The target was the bacterial UPF0102 protein BMS3Bbin14_01621.

Target sequence: MSFFPGKLQKEKARPTGPTGRAGEDAAAAFLLGRGYRIIARNYRRRFGEIDIVAEDGAVLVFVEVKARKTARFGNPFEAVDRRKQRQISRVALDYITRHKEENRPARFDVVAVELKEGAPPRVEMIKDAFEFCG

Starting minibinder sequence: MTFEEKVRKAFEKLLKEELEEAREEGIEVPLEEALDFAERLVEEVVANPKYRLMDEPSLRFNLGMLNFIEFTKFVPEVLREQRQ

Modelled complex:
């Protein structure tokens, strides 16, 4: 976003629904199994939300979780659109500023979760899925 | 490509995107001031060793973050100067 907060103050992150919660739980478990440490979940601001804040070694990682019950249409790793990338970037900046993490390496990851009744979730991940874009 | 050249290319790309967004909001940044802005960021990054220690994903993240922070400070100064 080009300028300060007046354009952002009206948007509100929506609460995660049941599919979203199951997807987030699966994503968190997947990340833990890959050696990440989970710092926070559902980091919310009036202008957006980051699903998971984590660490991969020394790297601060902001994770977007994409969850679905079926894989009927679209690639599960369909790109996060530019508007969403900007929103996530601004929430990440807010996190970094509030927690004084300006000197840490950081990146964005995307975790795609396919939920199937009666089966373990299918989880895939893209590290460094997009770059910071304000 | 040298580290400095890599950083310069990154800020040129980021600045182009910021100027387009500013123009959509009715803000015109003079070219000379925009280029000076980008050069100051290059100089800051080259002077600070923390950026040389970052892997590529982290470097791109941090250059984007620095650009956004500094551009939001920069535009009000440009507008103030134009009022004269």
């Amino acid at each position: 976003m080009s300028f300060f907060p007046g354009k952002l103050q009206k948007e509100k992150a929506r609460p995660t629904g049941p599919t979203g919660r199951a997807g987030e739980d699966a994503a968190a478990a997947f990340l833990l199994g890959r050696g990440y440490r989970i710092i926070a979940r559902n980091y919310r601001r009036r202008f957006g939300e980051i699903d998971i804040v984590a660490e991969d070694g020394a790297v601060l990682v902001f994770v977007e979780v994409k969850a679905r019950k079926t894989a009927r249409f679209g690639n599960p790793f369909e790109a996060v659109d530019r508007r969403k990338q900007r929103q996530i970037s601004r929430v990440a900046l807010d996190y970094i500023t509030r927690h004084k993490e300006e000197n840490r390496p950081a990146r964005f990851d995307v975790v795609a979760v396919e939920l199937k009744e009666g089966a373990p979730p299918r989880v895939e991940m893209i590290k460094d899925a997009f770059e910071f874009c304000g | 490509m040298t580290f400095e050249e890599k950083v310069r290319k990154a800020f040129e790309k980021l600045l182009k995107e910021e100027l387009e967004e500013a123009r959509e909001e009715g803000i015109e940044v003079p070219l000379e001031e925009a280029l000076d802005f980008a050069e100051r960021l290059v100089e800051e990054v080259v002077a600070n060793p923390k950026y040389r220690l970052m892997d590529e994903p982290s470097l791109r993240f941090n250059l984007g973050m620095l650009n956004f922070i500094e551009f939001t400070k920069f535009v009000p100064e440009v507008l103030r100067e134009q009022r004269q």

All structures and effects described here were computed, and none was confirmed by experiment.

## Variant 1: E18D and N62Q

Together, E18D and N62Q were predicted to strengthen binding, and both entered the parent sequence, the best design so far. On binder helix 4, Asn62 had only grazed the target, whereas Gln62 hydrogen-bonded to the backbone of target Glu102 and Arg104. Position 18, on helix 1, gave up a marginal contact with target Met1. Binder Phe68 also left Met1, and Ser58 lost its hydrogen bond to target Ala106. Glutamine's extra reach was a plausible source of the gain, though this variant did not isolate it.

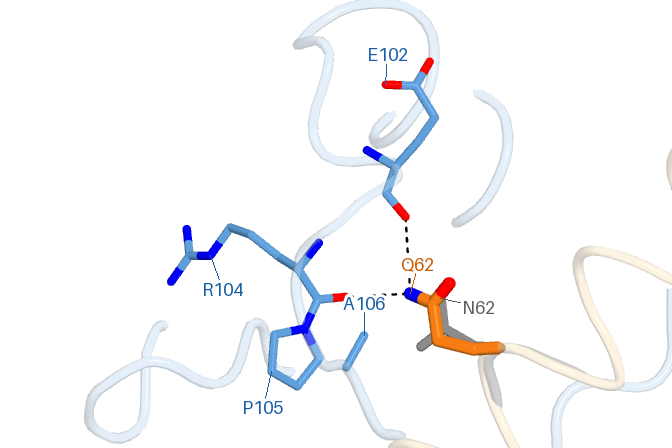
N62Q beside target Glu102, Arg104, Pro105 and Ala106, with the old side chain gray, the new one orange and target residues blue. Each close-up shows one of several predicted models, with close polar atoms joined by dashes; the discussion ignores those that don't recur across predictions.

## Variant 2: R60E and F61L

With R60E and F61L, the binder was predicted to bind far more weakly, and neither change was kept. In the parent's helix 4, Arg60 formed salt bridges with target Asp128 and Glu131, while Phe61 nestled among target Phe62, Ile96, Ala106, Arg107, Phe108 and Phe132. The variant could not be placed reliably on the target. Charge repulsion and an underfilled hydrophobic pocket were both possible causes.

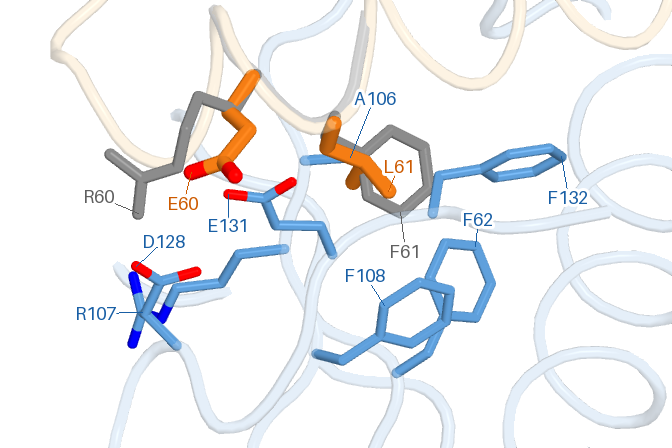
R60E and F61L laid onto the parent's pose, near target Phe62, Phe108, Asp128, Glu131 and Phe132.

## Variant 3: S58V and M65K

S58V with M65K was predicted to impair binding severely, so the parent sequence stood. On helix 4, Ser58 had rested against target Pro105, and Met65 against target Leu93, Ile96 and Phe132. No dependable complex emerged. Lysine would bring a charge into that greasy patch, and branched valine might crowd the proline, but their effects could not be separated.

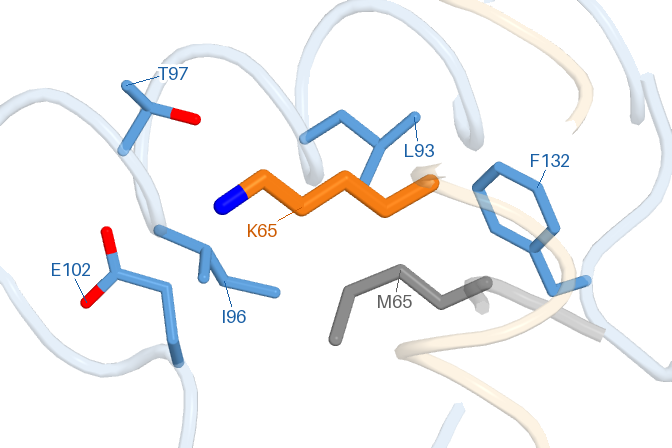
M65K with target Leu93, Ile96, Thr97, Glu102 and Phe132.

## Variant 4: R60E

On its own, R60E was predicted to weaken binding greatly and was discarded. The binding mode became uncertain, presumably because a carboxylate now faced target Asp128 and Glu131, the acids that arginine had paired with. This charge reversal was thus enough for a large loss, which left the cost of F61L in variant 2 unknown.

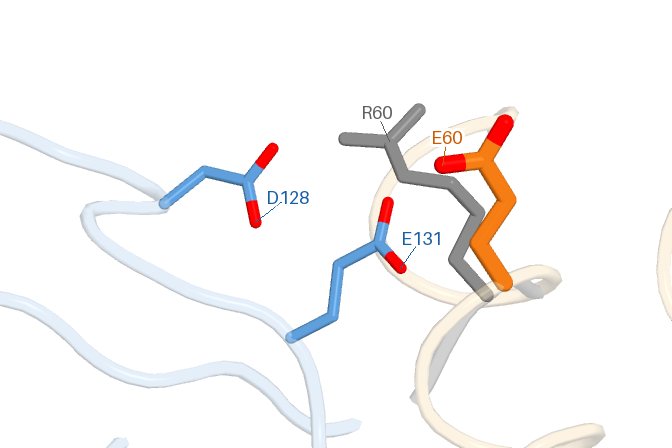
R60E superimposed on the parent's pose, opposite target Asp128 and Glu131.

## Variant 5: F68Q

The F68Q variant was predicted to bind more weakly and was set aside. Phe68, farther along helix 4, had lain against target Arg90, Leu93, Phe132 and Gly134. Glutamine kept Leu93 and Phe132 and reached target Met1, but lost Arg90 and Gly134; elsewhere, binder Ile27 picked up target Phe4. A polar amide probably covered this largely nonpolar surface less well than the aromatic ring.

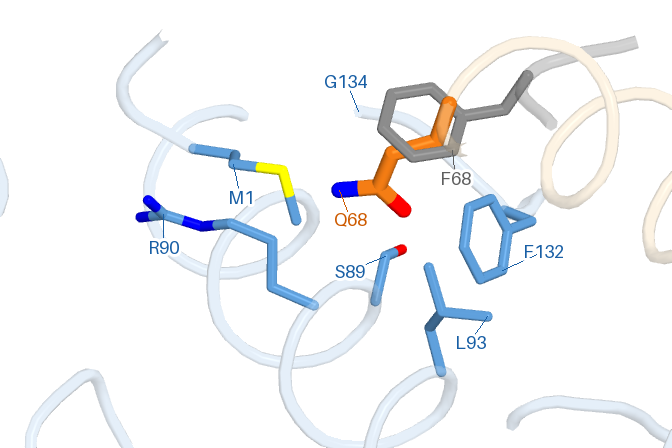
F68Q among target Met1, Arg90, Leu93, Phe132 and Gly134.

## Variant 6: S58D and F68M

Combining S58D and F68M was predicted to weaken binding sharply, and the parent sequence was retained. There was no trustworthy pose from which to read new contacts. Aspartate may have been costly to desolvate beside target Pro105, and flexible methionine may have replaced the ring poorly against target Leu93 and Phe132.

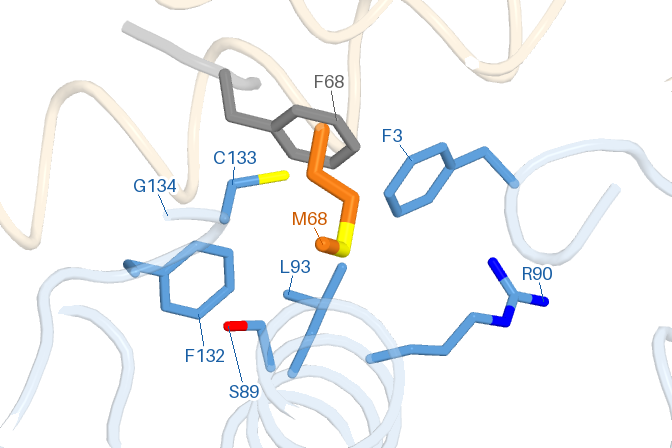
F68M near target Phe3, Arg90, Leu93, Phe132 and Gly134.

## Variant 7: I69T

I69T was predicted to impair binding and was not carried forward. Ile69 on helix 4 had packed against Leu93 in a target helix, which threonine scarcely reached. Both side chains are beta-branched, so the loss suggested that nonpolar bulk mattered here.

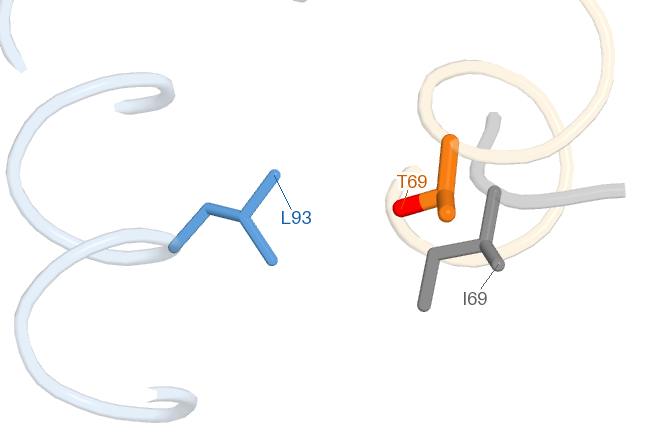
I69T next to target Leu93.

## Variant 8: F61D and Q62W

The variant carrying F61D and Q62W was predicted to bind much more weakly and was dropped. Its position on the target was unresolved. Aspartate would put a charge into the hydrophobic pocket that binder Phe61 had filled, while bulky tryptophan would be unlikely to reproduce glutamine's hydrogen bonds to target Glu102 and Arg104. Either could have been responsible.

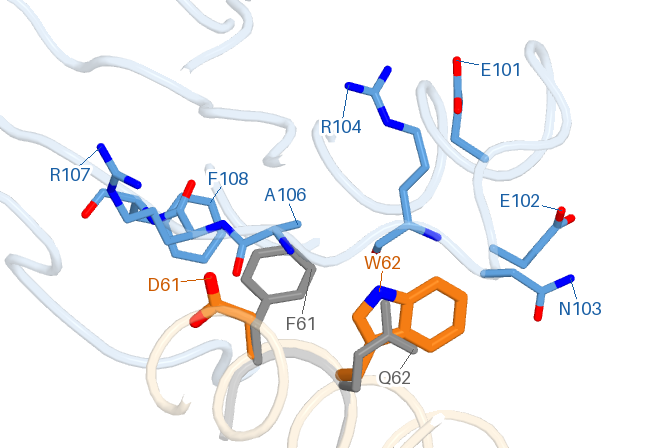
F61D and Q62W laid onto the parent's pose, with target Glu102, Arg104, Ala106, Arg107 and Phe108.

## Variant 9: S58Q and M65L

S58Q and M65L were jointly predicted to impair binding greatly, leaving the parent sequence as it was. No reliable complex was obtained. Glutamine may have been too long for serine's place against target Pro105. Leucine preserved methionine's hydrophobicity, but its branched shape may have fitted less well among target Leu93, Ile96 and Phe132.

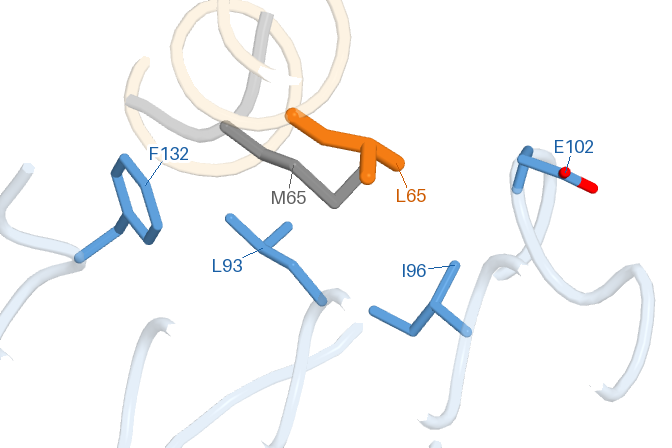
M65L with target Leu93, Ile96, Glu102 and Phe132.

## Variant 10: E21R and P57D

Introducing E21R and P57D was predicted to weaken binding, and both were rejected. Glu21 on helix 1 had formed a salt bridge with target Arg86. Arg21 packed against target Phe3 and Arg86 and hydrogen-bonded to the Gly134 backbone, but brought two positive charges together. On helix 4, Asp57 kept proline's contact with target Asp128, now acid against acid, and binder Arg60 lost its bridge to target Glu131. These electrostatic costs apparently outweighed new packing of binder Glu25, Ile27 and Val75 against target Phe4.

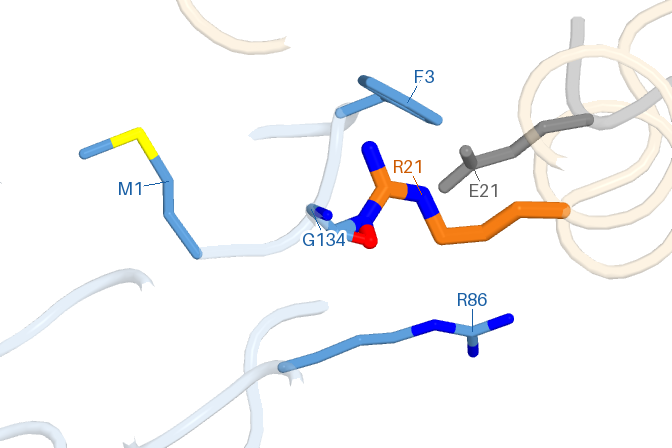
E21R near target Met1, Phe3, Arg86 and Gly134.

## Variant 11: K50R

With K50R, the binder was predicted to bind more tightly, and this became the parent sequence. Lys50 on helix 3 had already touched and hydrogen-bonded to Asn103 in a target loop. Arginine preserved those interactions and added a hydrogen bond to the Asn103 backbone. Its guanidinium group offers more donors at the same charge, which may have helped, although the backbone bond did not persist in later structures.

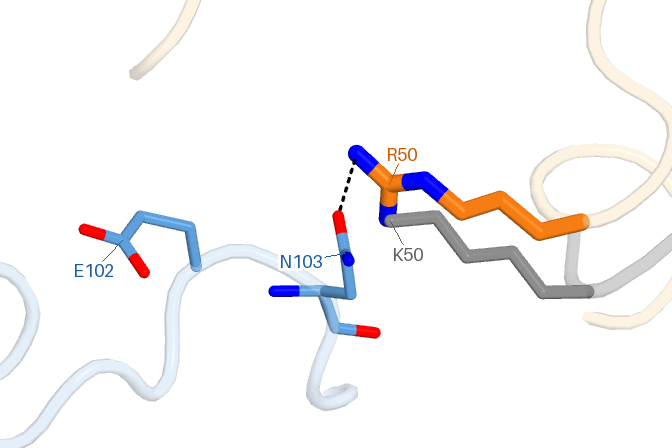
K50R beside target Glu102 and Asn103.

## Variant 12: M65L and P76F

M65L paired with P76F was predicted to weaken binding drastically, so neither was adopted. Binder Pro76 had made no consistent target contact, and the variant had no credible pose. Replacing proline could have altered the shape of helix 4. A second large loss involving Leu65 also cast suspicion on its fit against target Leu93, Ile96 and Phe132, though neither variant tested it alone.

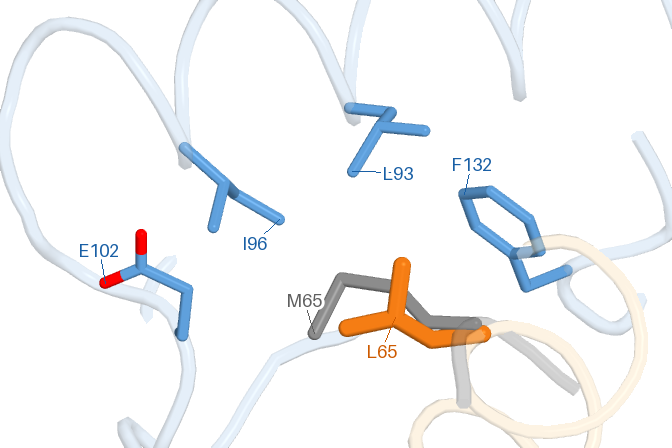
M65L shown against target Leu93, Ile96, Glu102 and Phe132.

## Variant 13: K13R and E25Y

K13R and E25Y, both on helix 1, were predicted to improve binding and joined the parent sequence. Lys13 had hardly reached target Glu131, whereas Arg13 formed a salt bridge with it. Tyr25 retained glutamate's contact with target Phe4 and added packing and a backbone hydrogen bond at target Lys7. Binder Phe68 also gained target Ser2. Against this, binder Arg60 lost its bridge to Glu131, and binder Glu17 came close to that same acid. Either change could have supplied the net gain.

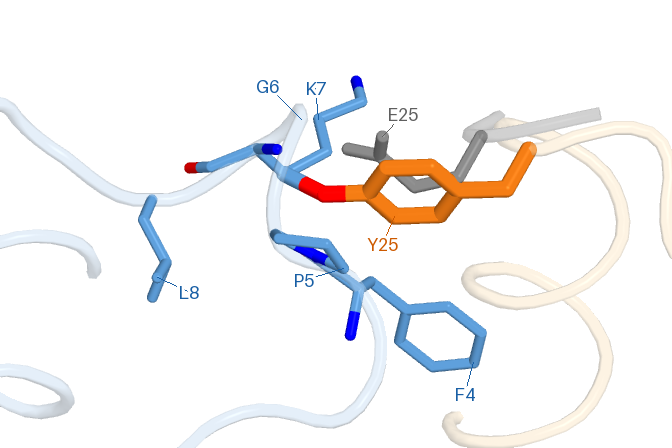
E25Y alongside target Phe4, Pro5, Gly6, Lys7 and Leu8.

## Variant 14: G64I

The single change G64I was predicted to impair binding severely and was discarded. Gly64 on helix 4 had just brushed target Phe132, and with isoleucine no convincing complex formed. The likeliest reading was that the absence of a side chain let the helix approach closely, so even a lightly contacting position could have little room to spare.

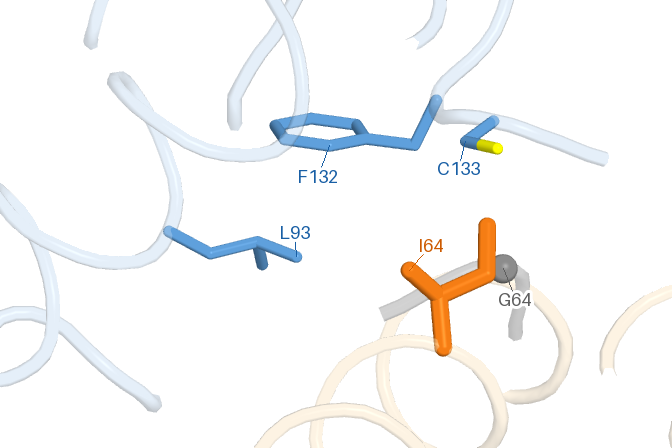
G64I facing target Leu93, Phe132 and Cys133.

## Variant 15: Y25E and R50K

Two reversions, Y25E and R50K, gave a variant predicted to bind more weakly, so the parent sequence kept Tyr25 and Arg50. Glu25 touched target Phe3 in place of tyrosine's contacts with Phe4 and Lys7. Lys50 still hydrogen-bonded to target Asn103 but no longer packed against it, and binder Phe68 lost target Ser2. The result agreed with the preference for arginine in variant 11, without establishing a contribution from tyrosine.

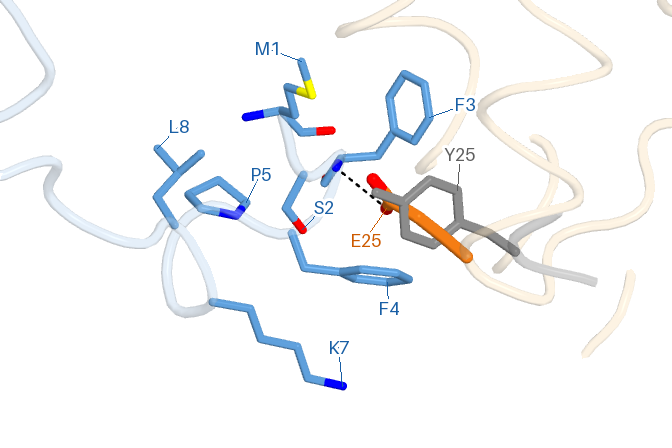
Y25E near target Met1, Ser2, Phe3, Phe4 and Lys7.

## Variant 16: E21N and F61S

E21N with F61S was predicted to weaken binding greatly, and the parent sequence stayed unchanged. In that parent, Glu21 lay against target Phe4, while Phe61 filled the pocket around target Phe62, Ile96, Phe108 and Phe132. The variant's placement was unreliable. Small, polar serine would leave that pocket mostly empty, which seemed the likelier cause, although E21N may have contributed.

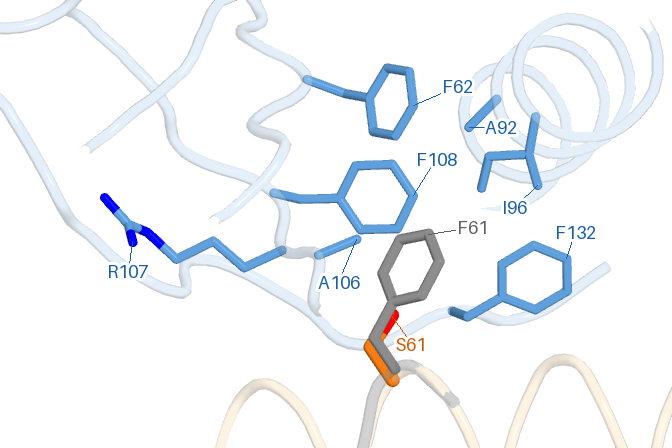
F61S overlaid on the parent's pose, among target Phe62, Ile96, Ala106, Phe108 and Phe132.

## Variant 17: A10H and Y25E

The combination of A10H and Y25E was predicted to strengthen binding, and both were carried forward. On helix 1, Ala10 had made no lasting contact, and His10 only skimmed target Glu131. Glu25 traded tyrosine's interactions for faint contacts with target Met1, Ser2 and Phe3, and binder Phe68 lost Ser2. Binder Glu17 no longer sat close to Glu131, which may have eased repulsion, but the contacts did not clearly explain the gain. Tyr25 was evidently dispensable in this setting.

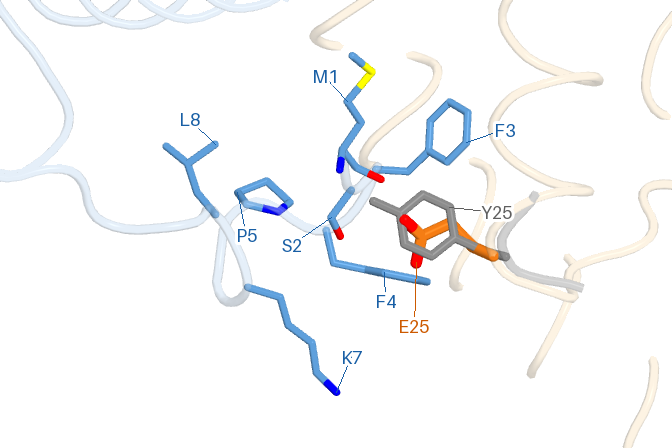
Y25E with target Met1, Ser2, Phe3, Phe4 and Lys7.

## Variant 18: Q62N and F68I

With Q62N and F68I, the binder was predicted to bind far more weakly, and neither change was retained. The shorter Asn62 lost the backbone hydrogen bonds to target Glu102 and Arg104, making only glancing contact with that loop. Ile68 kept target Phe132 and Gly134 and added Cys133, but lost Arg90 and Leu93. Reduced reach at both positions probably contributed, in line with variants 1 and 5.

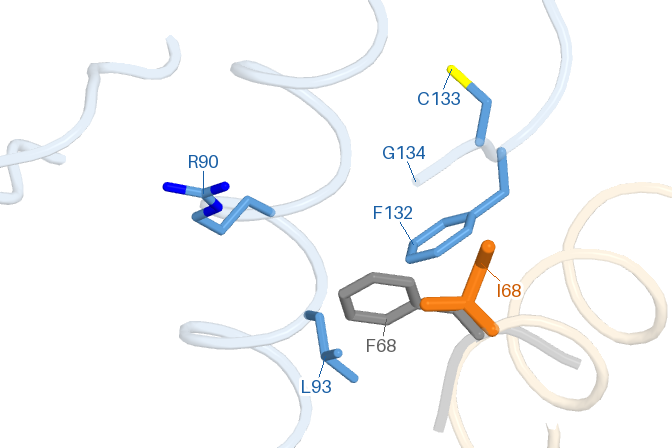
F68I among target Arg90, Leu93, Phe132, Cys133 and Gly134.

## Variant 19: I27Y and R60M

I27Y and R60M together were predicted to impair binding greatly and were not kept. In a binder loop, Tyr27 reached target Pro5, where Ile27 had lacked a stable contact. Met60, however, made no consistent contact in place of arginine's salt bridges to target Asp128 and Glu131. Taken with variant 4, this suggested that losing the positive charge was costly even without introducing a negative one.

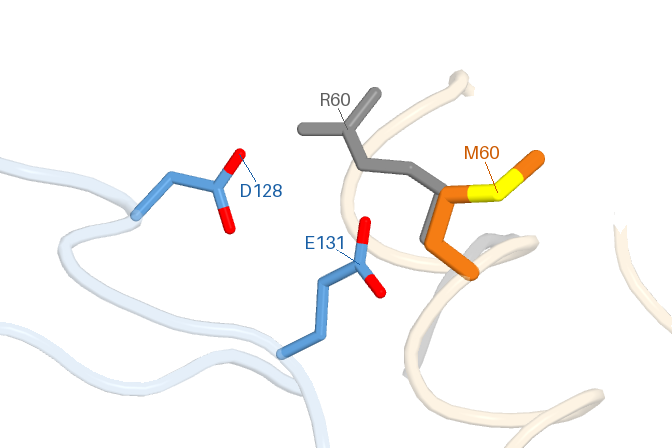
R60M opposite target Asp128 and Glu131.

## The best design and what the target favored

Variant 17 was the best overall and was predicted to bind far more tightly than the start, with a confidently modelled interface. It carried A10H, K13R, E18D, K50R and N62Q, position 25 having returned to glutamate.

Final sequence: MTFEEKVRKHFERLLKEDLEEAREEGIEVPLEEALDFAERLVEEVVANPRYRLMDEPSLRFQLGMLNFIEFTKFVPEVLREQRQ

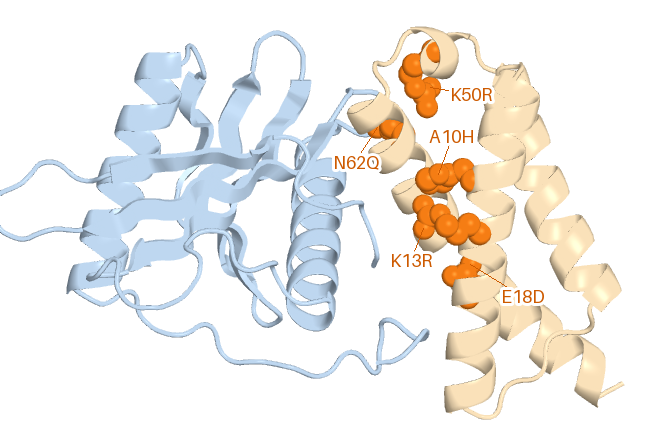
The whole final complex, with the target pale blue, the binder pale orange and side chains differing from the start as orange spheres.

The predictions favored a hydrophobic face on binder helix 4: aromatic Phe61 in the pocket around target Phe108, flexible Met65 against target Leu93, Ile96 and Phe132, aromatic Phe68 spanning Leu93 and Phe132, and nonpolar Ile69 on Leu93. Binder Gly64 apparently provided clearance. Single changes supported the choices at 64, 68 and 69, whereas the case for Phe61, Met65 and a small serine at 58 rested on contacts and paired changes.

Around this core, the predictions favored long polar side chains and complementary charges. Binder Gln62 reached the backbone of target Glu102 and Arg104, and binder Arg50 engaged target Asn103. Binder Arg60 paired with target Asp128 and Glu131, Arg13 with target Glu131, and Glu17 and Glu21 with target Arg82 and Arg86, respectively. Extra contacts with the target's N-terminal segment were no dependable guide to improvement. The predictions disfavored polar or charged residues on the hydrophobic face, bulk at binder position 64, loss of the positive charge at 60, and like charges facing target Asp128 or Arg86.